# Mutating a minibinder against a DNA-binding protein

Target, a DNA-binding protein or one domain of it: MAEYGEWNRKGASLSDVTAKKEYGVDREFIIKGINAGKLEFREGSIYGNPYIKVLRRQLEEYIAEELGKEYLNKAKNRTELRKIKKEIAEVECRLASLKLEKTALERLLEK

Starting binder: SSPEEILEEIRDDVYDMLVPEGPLSKKQVAMLRMYFEILQTDEVKHRPLGRNLFNMVRMALEDYENQ

Predicted starting complex, target first:
């Protein structure tokens, strides 16, 4: 099921909290996939708060089987759009900051 | 946004930052400091999820500062 070293690759695993954010599936859905032998998992906790990690590849395959490829593609596009919007906002904030620095320096050099 | 929506967004970001093993980036620490302030507001601090997230964020910031 898991490929060699897959659990250690950056971005290859995700928590049940991240799965809800990115794919709209809840913890019960994930547990069902684990019990069906479709998802490998690891357990952990953060300061006493339990979570379940699964492999992204396996989760996407399971979502496509249970909810359809269209559902999966829409969830992935929504997540990508959210990330792009966040990056745009960060760049806009940095641009505004640089413009203030530029104006301040221009005023100093006029004297 | 409702208090519940605010707390759910903070929860999602906190888990995204803390579940991976490894050092927190300066940007991630700045986000956690911002959430620390938000989680102390009357709007959210009395809710069970708000209190839980406050403790998680506080402990994460303390661990970062003690490294």
């Amino acid at each position: 099921m898991a490929e060699y070293g897959e659990w250690n690759r950056k971005g290859a695993s995700l928590s049940d909290v991240t799965a809800k954010k990115e794919y709209g599936v809840d913890r019960e859905f994930i547990i069902k996939g684990i019990n069906a032998g479709k998802l490998e998992f690891r357990e952990g906790s953060i300061y006493g708060n339990p979570y379940i990690k699964v492999l992204r590849r396996q989760l996407e395959e399971y979502i496509a089987e249970e909810l359809g490829k269209e559902y999966l593609n829409k969830a992935k596009n929504r997540t990508e759009l959210r990330k792009i919007k966040k990056e745009i906002a960060e760049v806009e904030c940095r641009l505004a900051s640089l413009k203030l620095e530029k104006t301040a320096l221009e005023r100093l050099l006029e004297k | 946004s409702s208090p519940e929506e605010i707390l759910e967004e903070i929860r999602d970001d906190v888990y995204d930052m803390l579940v991976p093993e490894g050092p927190l980036s300066k940007k991630q620490v700045a986000m956690l400091r911002m959430y620390f302030e938000i989680l102390q507001t009357d709007e959210v601090k009395h809710r069970p999820l708000g209190r839980n997230l406050f403790n998680m964020v506080r402990m994460a910031l303390e661990d970062y500062e003690n490294q």

All structures and binding effects described here are computed predictions, not measurements.

## D12->Q

D12, in the binder's first helix, rests against target K21. In silico, D12->Q should leave affinity about the same. The glutamine keeps that contact and reaches target V17, while binder V19 loses target S15. A negative charge seems dispensable here. The starting binder remains the working design.

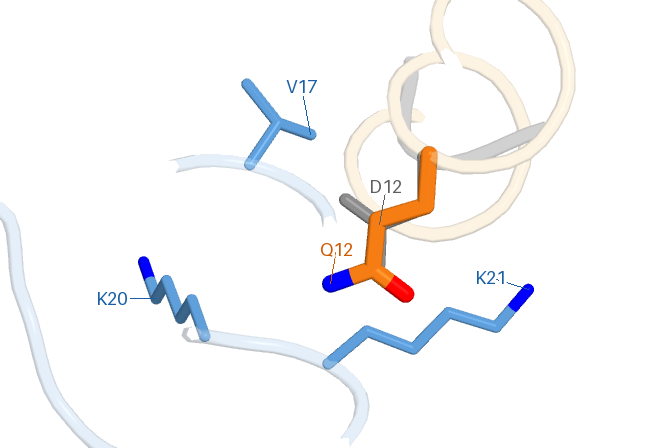
D12->Q near target V17, K20 and K21, with the old side chain gray, the new one orange and target residues blue. In every panel, a dashed line is a polar contact in that particular model; the text follows the consensus of the predictions, so the two can differ.

## V19->Y and A60->M

Binder V19 sits among target S15, I46, Y51 and K53, and A60, in the fourth helix, touches target Y47. Given both mutations, the mutant is expected to bind far worse than the working design. No reliable complex emerges. Both replacements are bulkier, so either might crowd a close fit.

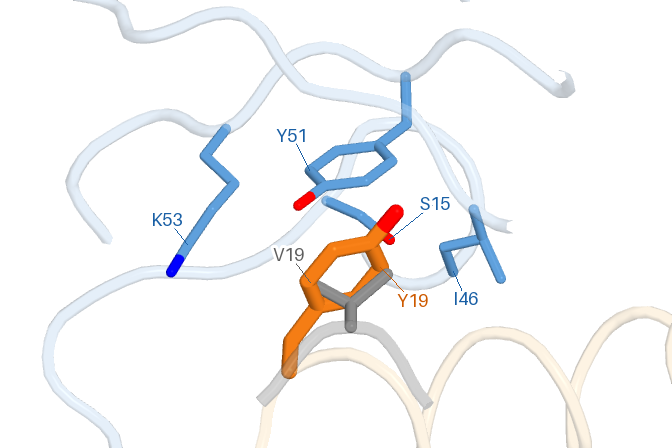
V19->Y laid onto the earlier design's pose, with target S15, I46, Y51 and K53.

## R11->V and D16->V

In the first helix, R11 grazes target V17, while D16 hydrogen-bonds to target T18 and forms a salt bridge with target K21. Carrying both valines, the binder is predicted to bind worse than the working design. Its placement is uncertain, but valine can make neither of the aspartate's polar bonds, a plausible cost.

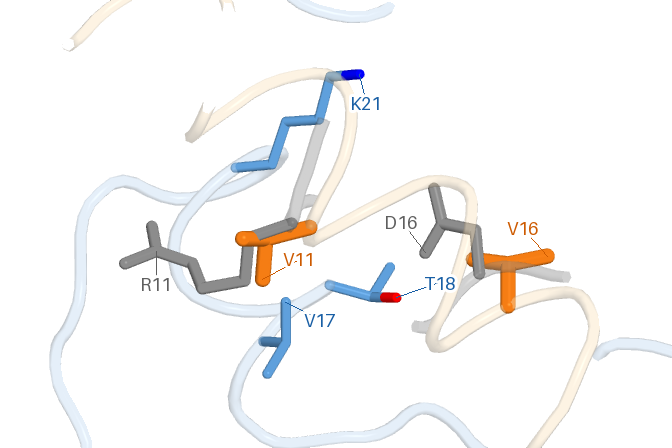
R11->V and D16->V with target V17, T18 and K21.

## D12->Q, M56->I and M59->R

Binder D12 touches target K21. In the fourth helix, M56 meets target I46 and N49, and M59 lies against target Y47. When these mutations are applied, modelled binding strengthens.

Q12 adds target V17, I56 keeps only target N49, and R59 both lies against target Y47 and hydrogen-bonds to its backbone. D12->Q alone is neutral, which suggests a role for the fourth-helix changes without separating them. This mutant becomes the working design.

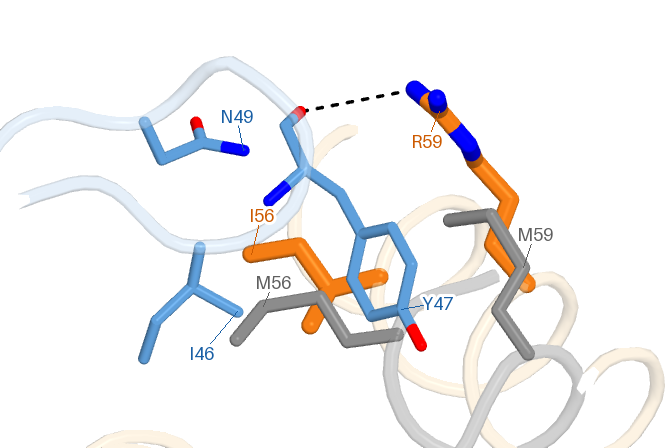
M56->I and M59->R with target I46, Y47 and N49.

## E8->K, D13->R and D16->T

Along the first helix, E8 forms a salt bridge with target K20, D13 brushes target K21, and D16 bonds to target T18 and K21. This mutant probably binds far worse, by prediction, and has no dependable pose. Removing three acids and adding two bases beside the target's lysines likely turns attraction into repulsion.

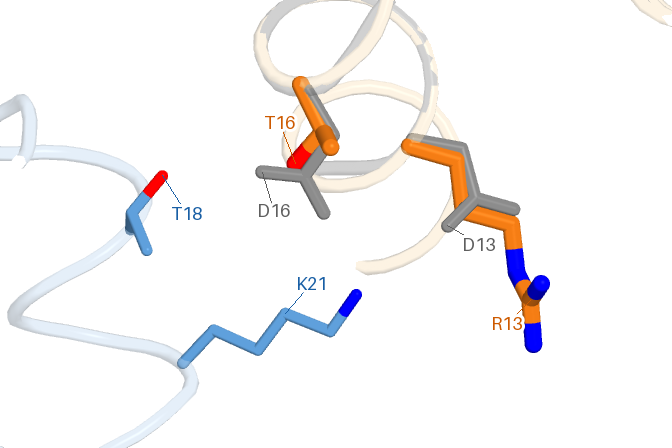
D13->R and D16->T laid onto the earlier design's pose, with target T18 and K21.

## R11->K and R59->V

Binder R11 touches target V17, near the like charges of target K20 and R27, and binder R59 holds target Y47. It would seem that the pair leaves predicted affinity far lower. The binder cannot be placed reliably. Valine cannot reproduce arginine's reach or side-chain hydrogen bond, though this mutant does not isolate that loss.

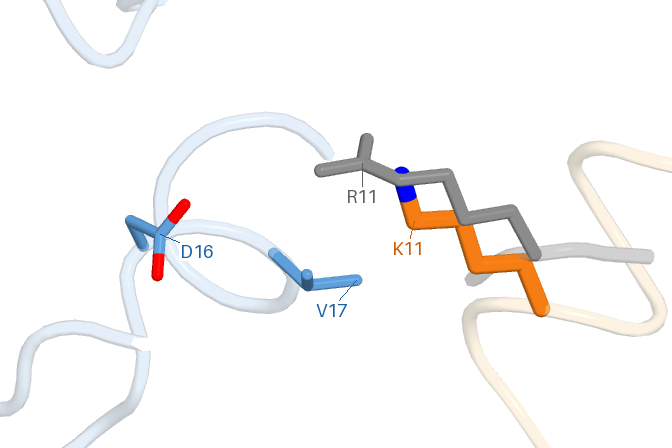
R11->K with target D16 and V17.

## D13->E, Y15->R and D16->H

Binder D13 skims target K21, Y15 covers target V17 and I46, and binder D16 bonds to target T18 and K21. In silico, these mutations should lower affinity sharply. No clear binding mode appears. Placing a charge against hydrophobic residues and giving up the salt bridge at position 16 could both contribute.

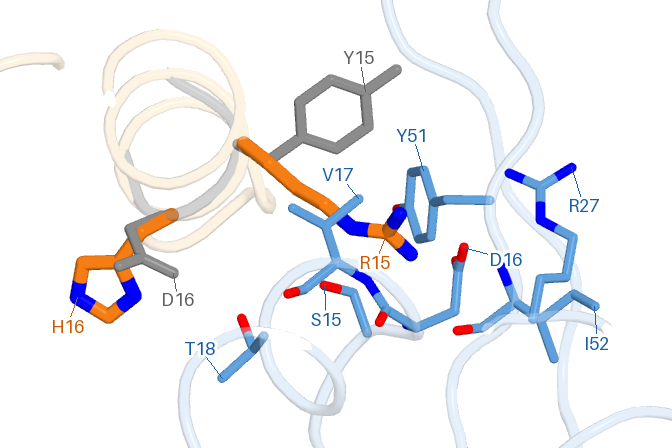
Y15->R and D16->H laid onto the earlier design's pose, with target residues including V17, T18, R27 and Y51.

## R11->M and V19->L

Binder R11 leans on target V17, and V19 nestles against target S15, I46, Y51 and K53. Given these changes, the mutant is expected to fall far short of the working design in binding. Its contacts are unresolved. As with tyrosine, a larger residue may not fit at position 19, although each comes with a second mutation.

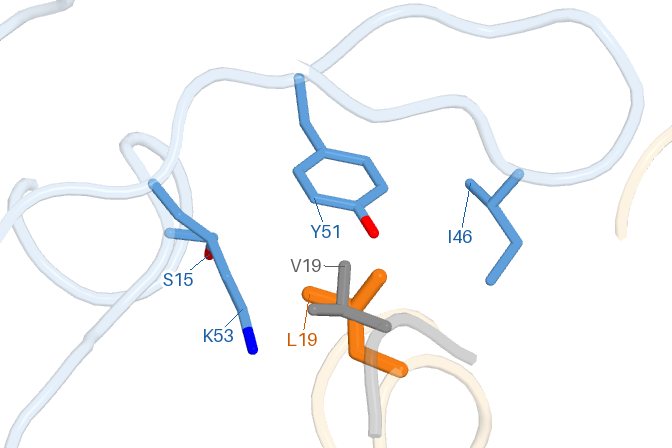
V19->L with target S15, I46, Y51 and K53.

## R51->Q

R51, in the binder's fourth helix, has no lasting contact with the target. Carrying R51->Q, the binder is essentially unchanged in predicted binding. The glutamine also stays clear, which likely explains the result, even though binder D13 gains a salt bridge to target K21. The mutation is not kept.

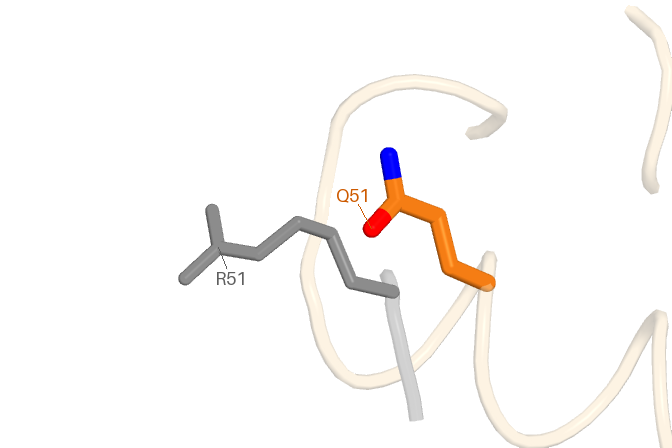
R51->Q, with no target residue near enough to draw.

## P20->D and K26->E

Neither P20, in the binder's first helix, nor K26, in its second, steadily touches the target. When both become acidic, computed binding should stay about the same. Neither new residue engages the target, although binder D13 again pairs with target K21. The working design stays as it is.

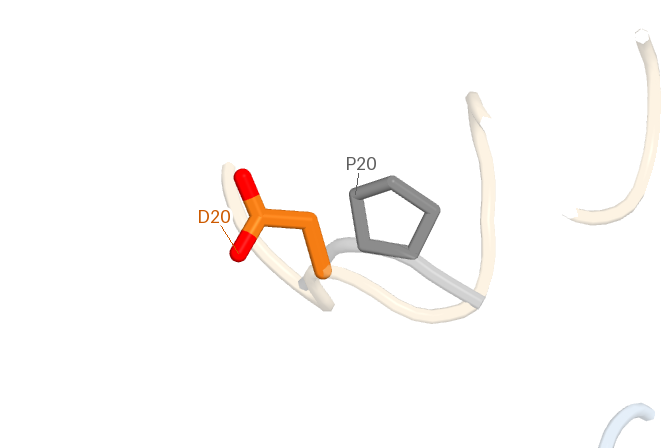
P20->D, with no target residue within drawing range.

## P20->D and M34->K

Binder P20 and the second helix's M34 both lack stable target contacts. This mutant probably binds better, according to the prediction.

D20 now touches target L14 and S15, hydrogen-bonds to target T18 and to the backbone and side chain of target S15, and forms a salt bridge with target K53. Binder Y15 gains target Y51, while binder D16 loses its bond to target T18 and V19 loses target S15 and K53. K34 stays off the target.

The new polar network is a plausible cause, but the contacts do not explain why it is absent when P20->D accompanies K26->E. Both P20->D and M34->K enter the working design.

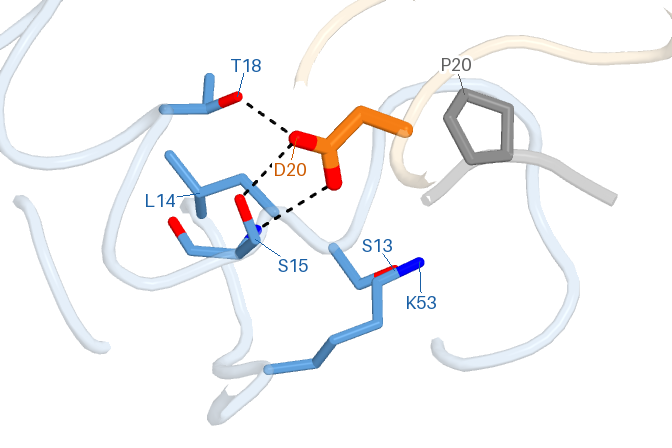
P20->D with target S13, L14, S15, T18 and K53.

## R11->L and I56->L

Binder R11 contacts target V17 near target K20, and I56 contacts target N49. It would seem that two leucines leave modelled affinity much lower. L11 scarcely reaches target V17, and L56 shifts to target Y47. Poorer packing at either site may be responsible, despite binder R59 regaining a hydrogen bond to the target Y47 backbone.

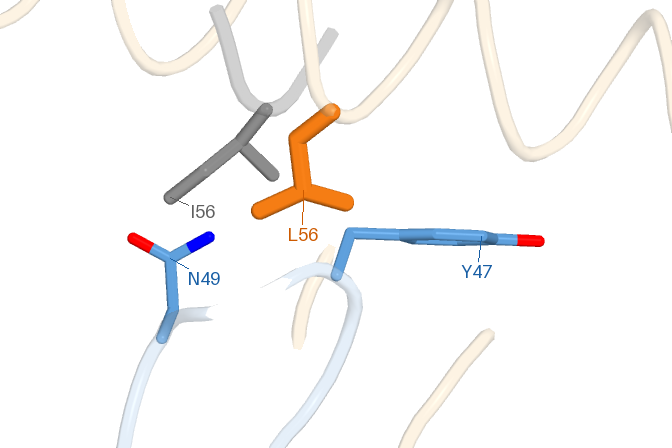
I56->L with target Y47 and N49.

## D16->E and L49->F

Binder D16 pairs with target K21, while L49, in a binder loop, makes no steady contact. In silico, these mutations should raise affinity.

E16 preserves the salt bridge, though it nears the like charge of target E22, and F49 just grazes target N49. Binder V19 recovers target K53, and D20 loses its bond to the target S15 side chain. These small shifts do not clearly explain the gain. Both mutations are carried forward.

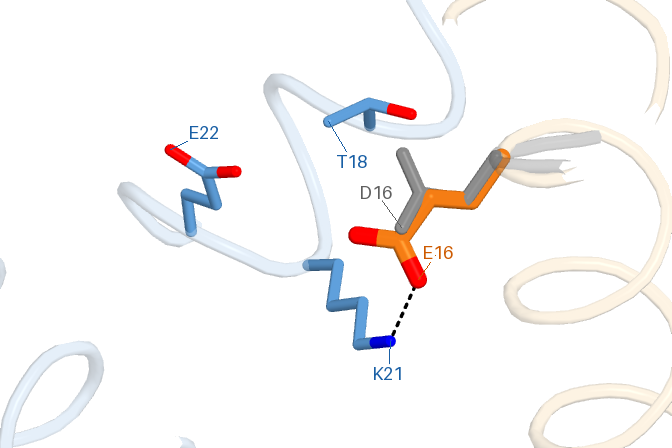
D16->E with target T18, K21 and E22.

## Q12->M, Y15->V and L18->S

In the first helix, Q12 touches target V17 and K21, Y15 spans target V17, I46 and Y51, and L18 meets target I46. Given all three mutations, binding is expected to fall far below that of the working design. No trustworthy pose results. Shrinking positions 15 and 18 probably strips away much of the hydrophobic contact.

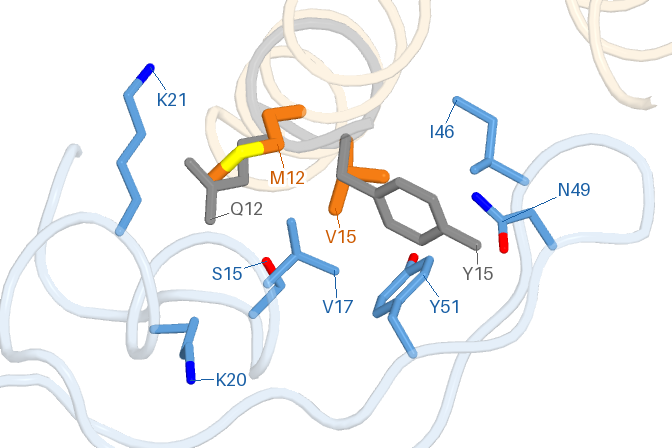
Q12->M and Y15->V with target residues including V17, K21, I46 and Y51.

## Q28->D

Q28, in the binder's second helix, has no regular partner on the target. Carrying Q28->D, the binder matches the working design in predicted binding. The aspartate likewise finds no partner, and a restored hydrogen bond from binder D20 to target S15 brings no evident benefit. The mutation is left out.

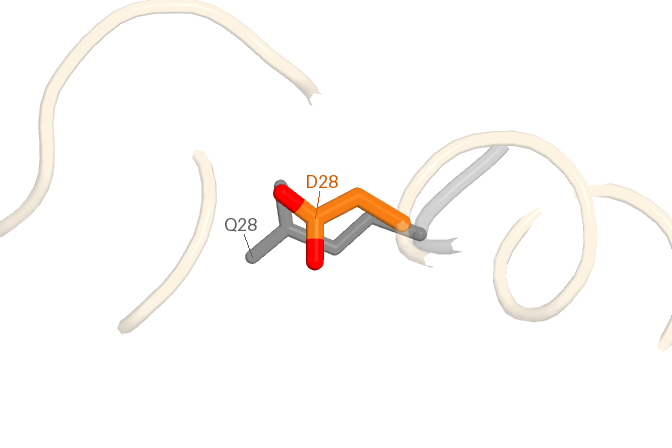
Q28->D, with no target residue close enough to show.

## Q12->Y and D20->L

Binder Q12 lies against target V17 and K21, and D20 hydrogen-bonds to target T18 and the target S15 backbone. When both are replaced, modelled binding weakens.

Y12 touches target T18, K21 and E22, hydrogen-bonding to the last, but L20 loses hold of the target. Salt bridges also move: binder E8 switches from target K20 to K21, and binder D13 from target K21 to K86. The lost aspartate bonds or this rearrangement may outweigh what tyrosine adds.

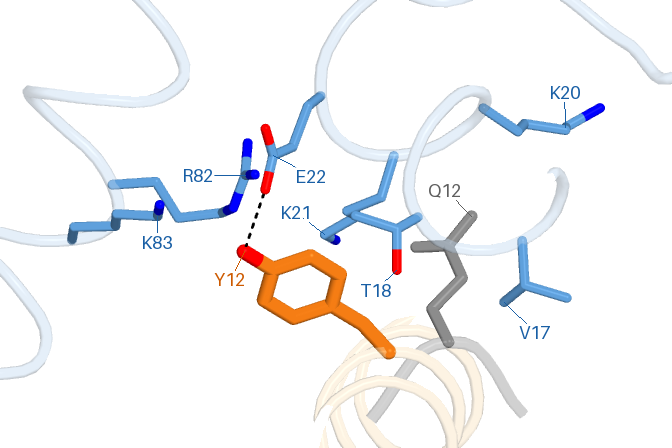
Q12->Y with target residues including V17, T18, K21 and E22.

## R11->K

Binder R11 rests on target V17, close to positively charged target K20. The R11->K mutant is predicted to bind better. Lysine keeps the contact without the close approach of like charges, which may ease repulsion. Binder F49 also settles against target N49, and I56 gains target I46.

The mutation is kept. It also points to R59->V as the likelier problem in the earlier pairing, although the background has since changed.

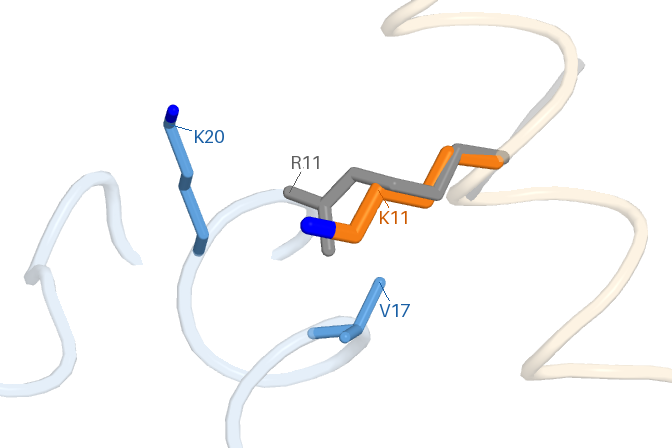
R11->K with target V17 and K20.

## The resulting design

The best design carries R11->K, D12->Q, D16->E, P20->D, M34->K, L49->F, M56->I and M59->R. It is predicted to bind far better than the starting binder, with a confidently modelled interface.

Final binder: SSPEEILEEIKQDVYEMLVDEGPLSKKQVAMLRKYFEILQTDEVKHRPFGRNLFNIVRRALEDYENQ

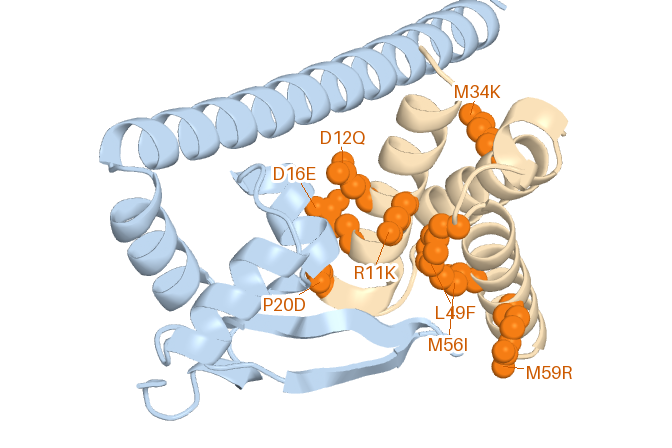
The whole final complex, with the target pale blue, the binder pale orange and side chains that differ from the start as orange spheres.

## What this target wants

The predictions favor a first helix with a hydrophobic center: aromatic Y15, aliphatic L18 and compact V19 together cover target V17, I46 and Y51. Acids at binder positions 8, 13 and 16 complement target K20 and K21, and aspartate at 20 bonds to target S15 and T18. Lysine at 11 and glutamine at 12 fit against target V17.

Target Y47 and N49 form a second patch. Binder F49, I56, long R59 and small A60 supply the packing there, and binder N52 and D63 the hydrogen bonds.

The warnings come from combined mutations, so they are tentative. On the binder, avoid enlarging position 19 or 60, shrinking 15, 18 or 59, removing the acid at 16 or 20, putting bases at 8 and 13, or using a hydrophobic residue at 11 or leucine at 56.